Designing a minibinder for the nucleoid-associated protein DFP99_1214 of Weissella soli

Target sequence: MFGGNNMQQMMKQVQKIQKEMETEQEKIEATDYIGSAPQDLVRATVAGDRSLKDLQIKPEIVDPDDVENLQDMIIIAVNEALKQVDDDTKQRLGKYTGQLGL

Starting binder, 71 residues: SQEEQRAAVKALERGAKQITGVQREIAEDMVKKLKKLVDAGNPSATPQIIMARGVIGAFIAMNRRRERANQ

All structures and binding effects described here come from computation, and none has been measured.

The first mutant, F59L/N63L, is predicted to bind more tightly than the starting binder. Both changes lie in the binder's third helix. F59 rests against target M21 and L93, whereas the smaller leucine keeps only M21, and binder Q23 also loses touch with L93. Position 63 has no lasting contact as either asparagine or leucine. Leucine may fit better beside M21, or its preference for helices may help at 63, but the two changes cannot be separated. This mutant becomes the working design, the best so far, on which further changes are made and judged.

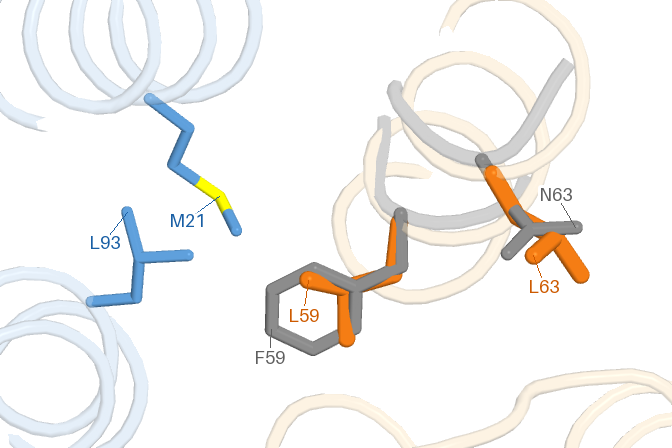
F59L/N63L near target M21 and L93, with old side chains in gray, new ones in orange and target residues in blue. Only one of the repeated predictions is pictured each time, with dashes for its possible hydrogen bonds; a bond that most other predictions lack is treated as absent in the text.

Q48K is favored by the calculation. Early in the third helix, the binder's glutamine hydrogen-bonds to the backbone of target L100 and lies against L102. Lysine keeps these interactions and adds a hydrogen bond to the backbone of G101. Its long, flexible side chain and charged amino group plausibly suit the exposed carbonyl oxygens at this end of the target chain. K48 joins the working design.

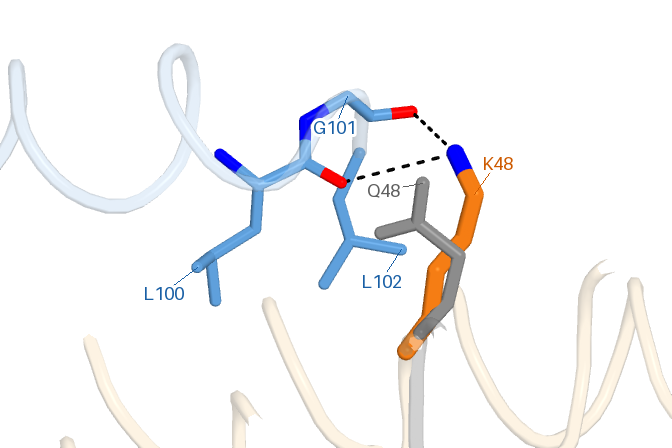
Q48K beside target L100, G101 and L102.

With G54L, the binder is predicted to bind much more weakly. Glycine 54, in the third helix, makes a backbone hydrogen bond with target Q18. Leucine preserves that bond and adds contact with target M11 and V14, while binder R66 comes to touch E29. These gains do not explain the result. One possibility is that the helices approach so closely here that a bulky side chain strains the fit. Glycine stays.

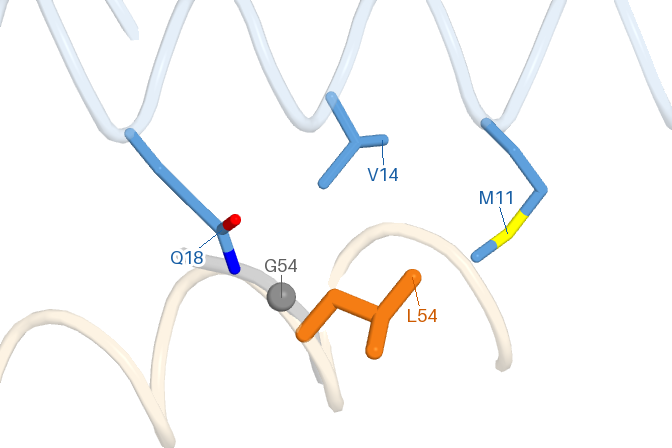
G54L with target M11, V14 and Q18.

K48F/R65K is expected to hurt. Phenylalanine at 48 lies against target L100, G101 and L102, but its ring cannot make the lysine's hydrogen bonds to their backbone. Farther along the third helix, R65 has a salt bridge with target E22, and K65 pairs with E26 instead. Binder M30 also gains contact with L100. The lost hydrogen bonds are a plausible cost, although this mutant alone cannot assign blame. Neither change is kept.

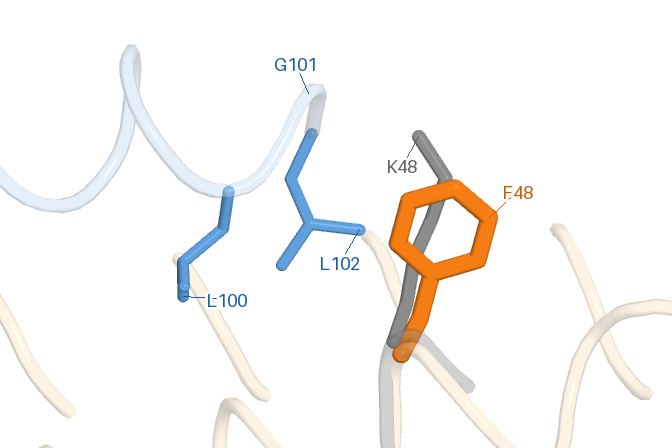
K48F against target L100, G101 and L102.

The calculation strongly disfavors Q23N/M62R. In the binder's second helix, Q23 hydrogen-bonds to target Q25, while the shorter asparagine only grazes Q25, T89 and L93. In the third helix, M62 lies across target M21, E22 and Q25. Arginine there forms salt bridges with E22 and E29 and a hydrogen bond with Q25, but leaves M21. The new charge pairs may not repay the lost nonpolar contact, or shortening residue 23 may be the problem. The working design is unchanged.

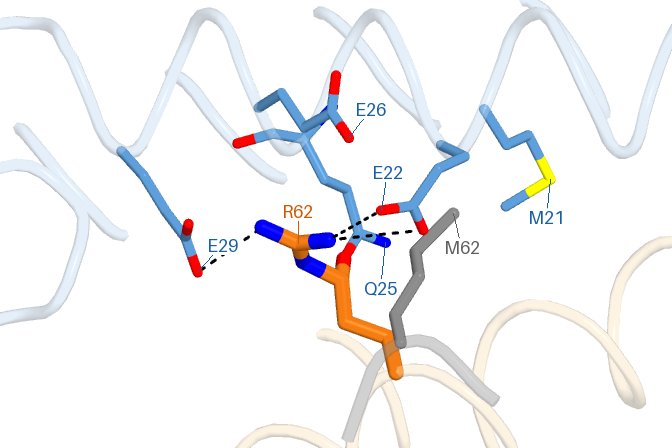
M62R among target M21, E22, Q25, E26 and E29.

L34V is computed to be highly unfavorable. Leucine 34, in the binder's second helix, sits against target L102, which valine scarcely reaches. The effects spread to the third helix: K48 loses its hydrogen bond to G101, M51 loses Q13 and V55 loses L100, although I50 gains M7. Valine branches close to the backbone and suits helices poorly, so it may disturb the local packing in ways that go beyond its shorter reach. L34 is retained.

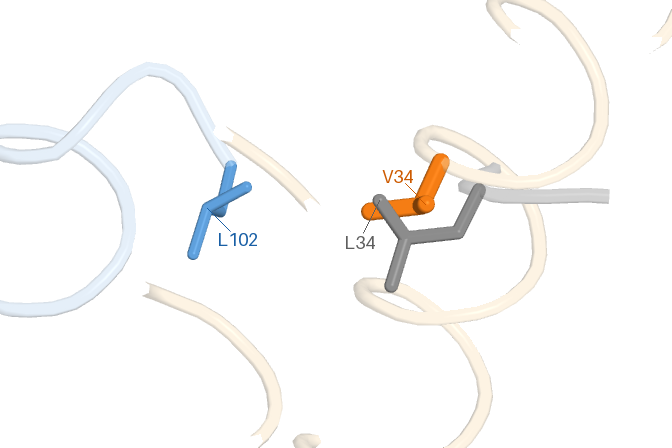
L34V next to target L102.

M30V/M51E is predicted to weaken binding. Binder M51, in the third helix, spans target M10, Q13, V14 and L100, and glutamate keeps only L100. In the second helix, valine at 30 still touches target T97 but trades L102 for L100. Binder A58 gains M21, while hydrogen bonds from Q23 to Q25, K33 to L102 and K48 to G101 disappear. A charge in the largely nonpolar patch around 51 seems a likely cost, but M30V may contribute too. Both methionines stay.

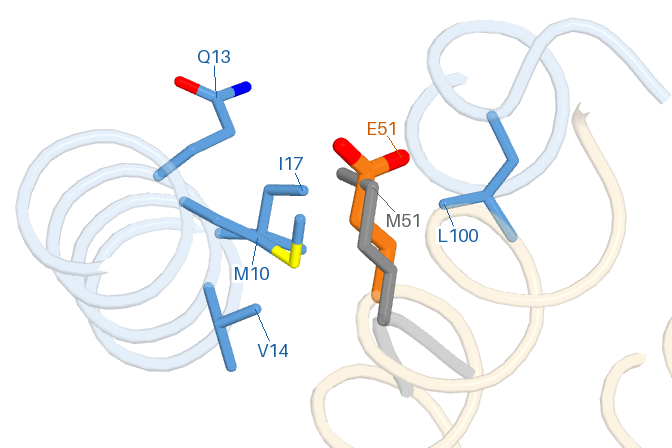
M51E with target M10, Q13, V14, I17 and L100.

V22R/V55W is strongly disfavored by the calculation. In the working design, V22 of the second helix contacts target T89 and K90, and V55 of the third contacts M21 and L100. The mutant cannot be placed reliably on the target, so its contacts are unknown. Arginine might be repelled by K90, and tryptophan might be too large for the space valine fills, but both ideas are conjecture. The valines are kept.

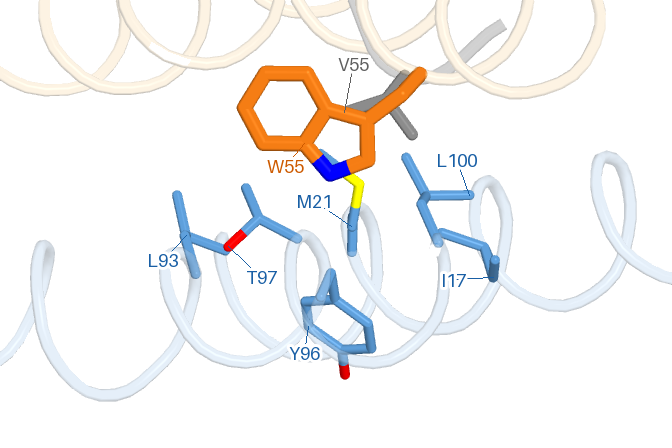
V55W and target I17, M21, L93, Y96, T97 and L100.

For Q23N/G54L, the prediction is much weaker binding. Asparagine again gives up the hydrogen bond to target Q25. Leucine again meets target M11 and V14, this time without the backbone bond to Q18. The interface shifts: binder M51 and A52 reach L102 and R66 pairs with E29, while L34 leaves L102, P47 leaves M10 and M51 leaves Q13. Because G54L is very unfavorable alone, this result says little about Q23N. The mutant is set aside.

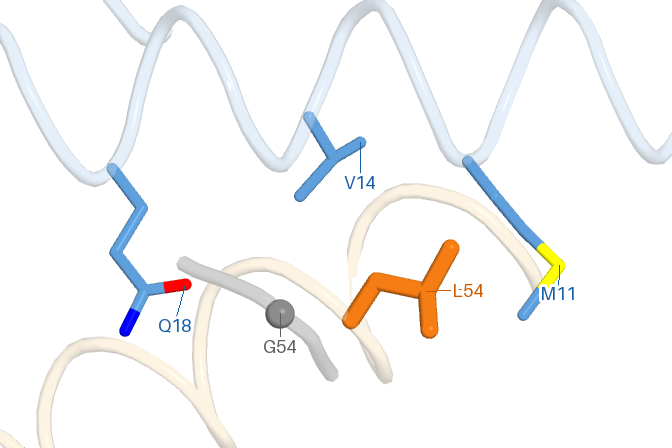
G54L, from the Q23N/G54L mutant, beside target M11, V14 and Q18.

R65K on its own leaves predicted binding about the same. The binder's arginine touches target E22 and forms a salt bridge with it, while lysine finds no stable partner. The bridge thus appears to be worth little, perhaps because water competes for exposed charges. This also points to K48F as the probable source of the loss in K48F/R65K. The working design keeps R65.

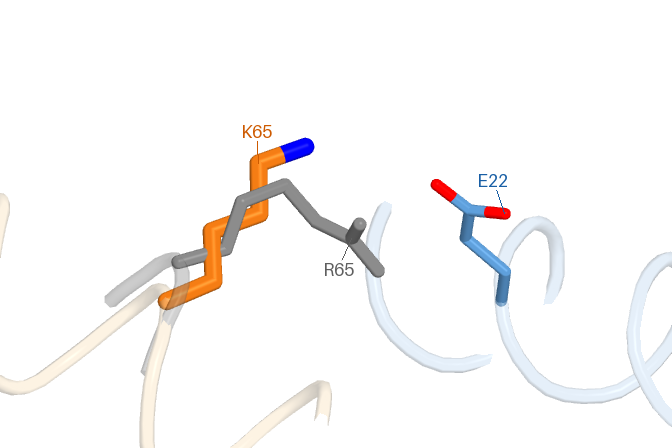
R65K near target E22.

A58F is expected to help. Alanine 58, in the binder's third helix, touches only target Q18, and phenylalanine extends over both Q18 and E22. Even polar residues have methylene groups that a ring can cover, which may account for the gain. Elsewhere, binder M30 reaches L100, K33 reaches T97 and R66 forms a salt bridge with E29, while K33 loses its hydrogen bond to L102 and M62 leaves M21. F58 is carried into the working design.

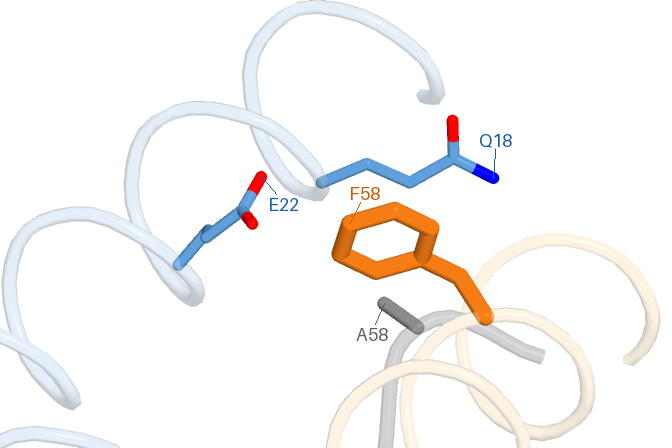
A58F against target Q18 and E22.

The reversion K48Q is computed to be unfavorable. In the current working design, lysine hydrogen-bonds to the backbone of target G101 and lies against G101 and L102. Glutamine bonds to the L100 backbone instead and keeps L102, while binder Q23 and K33 lose T89 and T97, respectively. Lysine is thus preferred in two backgrounds, which suggests that its charge or its reach to G101 matters. K48 remains.

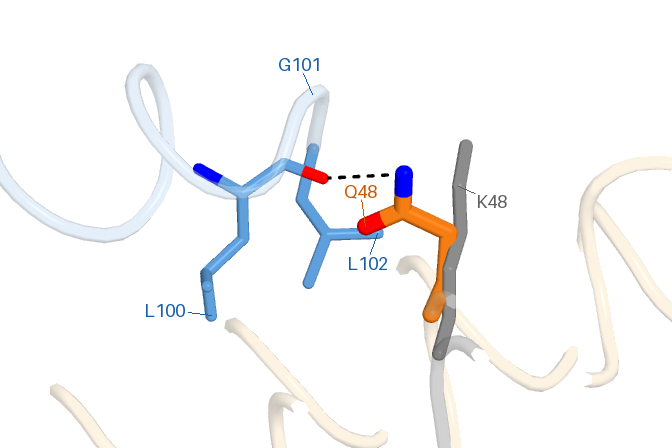
K48Q with target L100, G101 and L102.

R66N is predicted to bind more weakly. Near the end of the binder's third helix, R66 lies against target E29 and forms a salt bridge with it. Short, neutral asparagine makes only marginal contact. Binder K33 regains its hydrogen bond to L102 but leaves T97, Q23 leaves T89, and M30 leaves L100. Unlike at 65, arginine here seems to matter, probably because it supplies both the length and the charge to engage E29. It is kept.

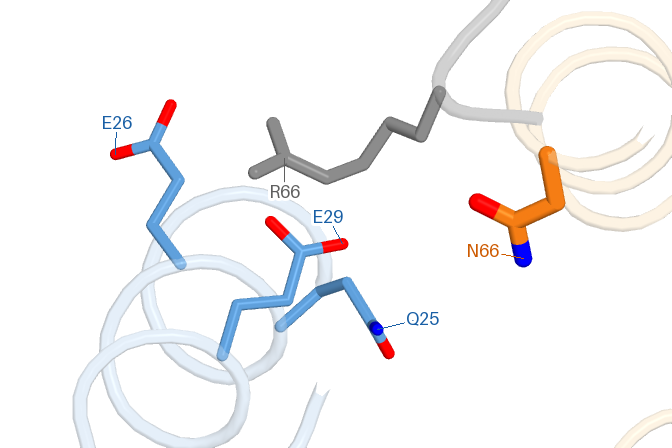
R66N facing target Q25, E26 and E29.

The calculation disfavors E25A/K48A. Binder E25, in the second helix, has a salt bridge with target K90 that alanine cannot make. Alanine at 48 loses the hydrogen bond to G101 and only brushes L102, and the contacts of Q23 with T89 and K33 with T97 also lapse. The result fits the preference for lysine at 48, but leaves the separate value of E25 unknown. Neither alanine is adopted.

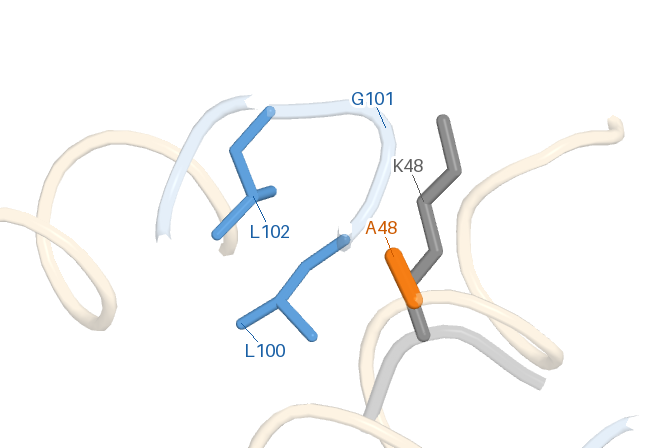
K48A beside target L100, G101 and L102.

L59Y is expected to hurt. The binder's leucine touches target M21, and tyrosine touches both M21 and L93, as the original phenylalanine did. The added contact does not account for the loss. Since both aromatic residues appear in the less favored design of their comparison, a ring may crowd this site, and tyrosine may also place its hydroxyl in nonpolar surroundings. Leucine stays at 59.

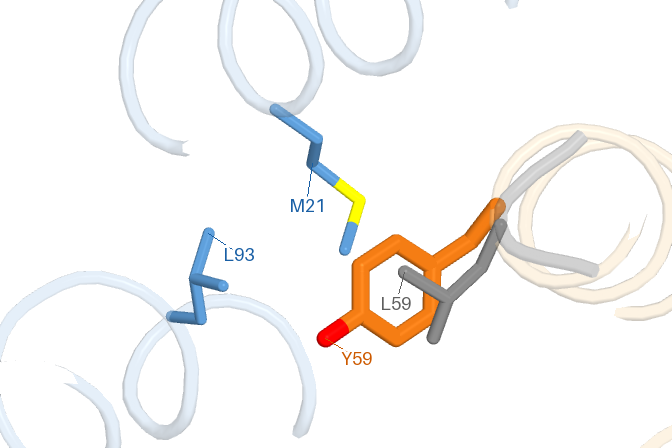
L59Y with target M21 and L93.

L34A/F58Y makes no appreciable difference to predicted binding. Alanine at 34 loses target L102. Tyrosine at 58 keeps Q18 and E22, adds M21 and hydrogen-bonds to E22. Along the second helix, binder D29 and K33 gain hydrogen bonds to T97, while Q23 loses Q25 and T89 and I26 loses G94. Tyrosine may offset a cost from alanine, or helix-friendly alanine may be tolerated where valine is not. Either way, lost contact with L102 is probably not the whole story of L34V. The working design stands.

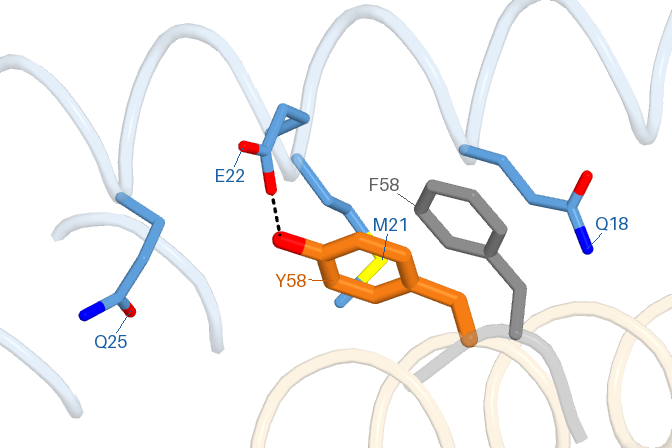
F58Y among target Q18, M21, E22 and Q25.

F58L is computed to be roughly neutral. Leucine keeps target Q18 and exchanges E22 for M21. Binder K33 recovers its hydrogen bond to L102, while Q23 loses Q25 and T89 and M30 loses L100. Position 58 therefore seems to reward nonpolar bulk beyond alanine without requiring a ring. With no gain from the change, F58 is retained.

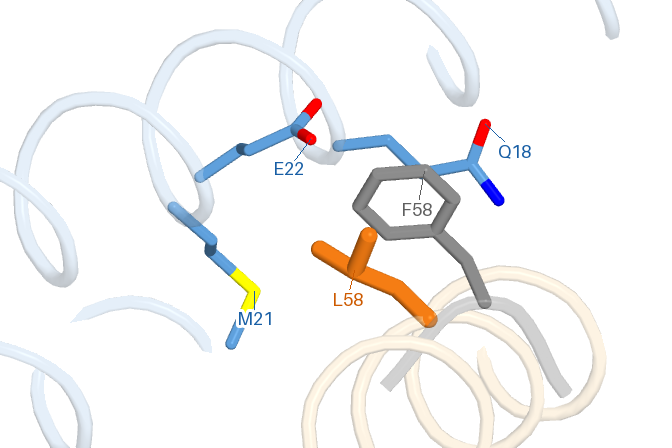
F58L against target Q18, M21 and E22.

N70R is predicted to bind more tightly. At the tip of the binder's third helix, asparagine makes only glancing contact with target D49. Arginine lies against this loop residue and forms a salt bridge with E29, which is also the partner of binder R66. A long, positive side chain appears well matched to this acidic patch. R70 enters the working design.

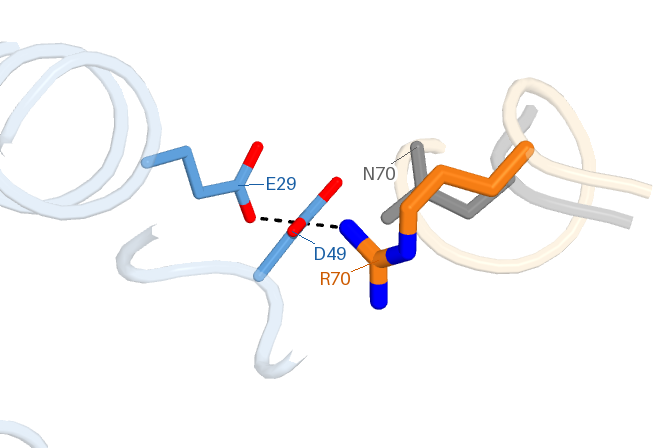
N70R with target E29 and D49.

The best design overall carries Q48K/A58F/F59L/N63L/N70R. It is predicted to bind much more tightly than the starting binder, and its interface is modelled with confidence.

Final binder: SQEEQRAAVKALERGAKQITGVQREIAEDMVKKLKKLVDAGNPSATPKIIMARGVIGFLIAMLRRRERARQ

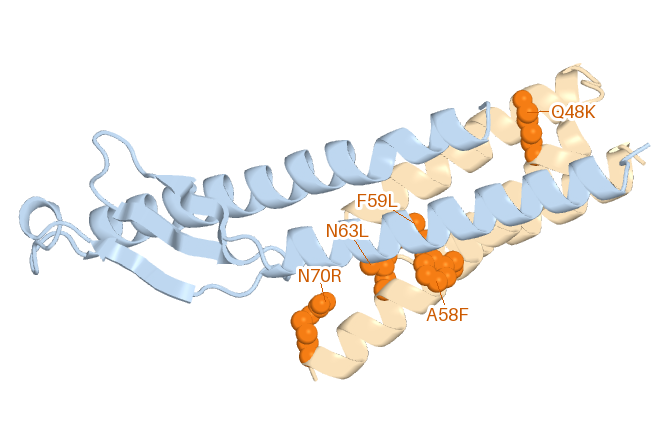
The whole final complex, with the target in pale blue, the binder in pale orange and the side chains that differ from the start as orange spheres.

The predictions favor a binder whose third helix lays nonpolar side chains along the target from M10 to E22. Binder M51 covers M10, V14 and L100, V55 meets I17, M21 and L100, and M62 lies on E22 and Q25, though these positions were changed only in pairs. Size needs matching to each site: glycine at 54 next to Q18, a large nonpolar residue such as phenylalanine or leucine at 58, and leucine rather than tyrosine at 59 against M21. The second helix supplies V22, I26, M30 and L34, which follow the target from D86 to L102. Its polar links, Q23 to target Q25 and E25 to target K90, are of uncertain individual value.

Positive charge is favored toward both ends of the third helix: lysine at 48 for the backbone of target G101, and arginines at 66 and 70 for the acidic patch of E26, E29 and D49. Position 65 accepts lysine or arginine.

The calculations argue most strongly against leucine at 54 and valine at 34, and also against glutamine at 48, tyrosine at 59 and asparagine at 66. Charged residues at 22, 51 or 62 and tryptophan at 55 are suspect, on the weaker evidence of double mutants. Added contacts accompany several of the losses, so what this target appears to reward is a side chain whose size and charge fit its site.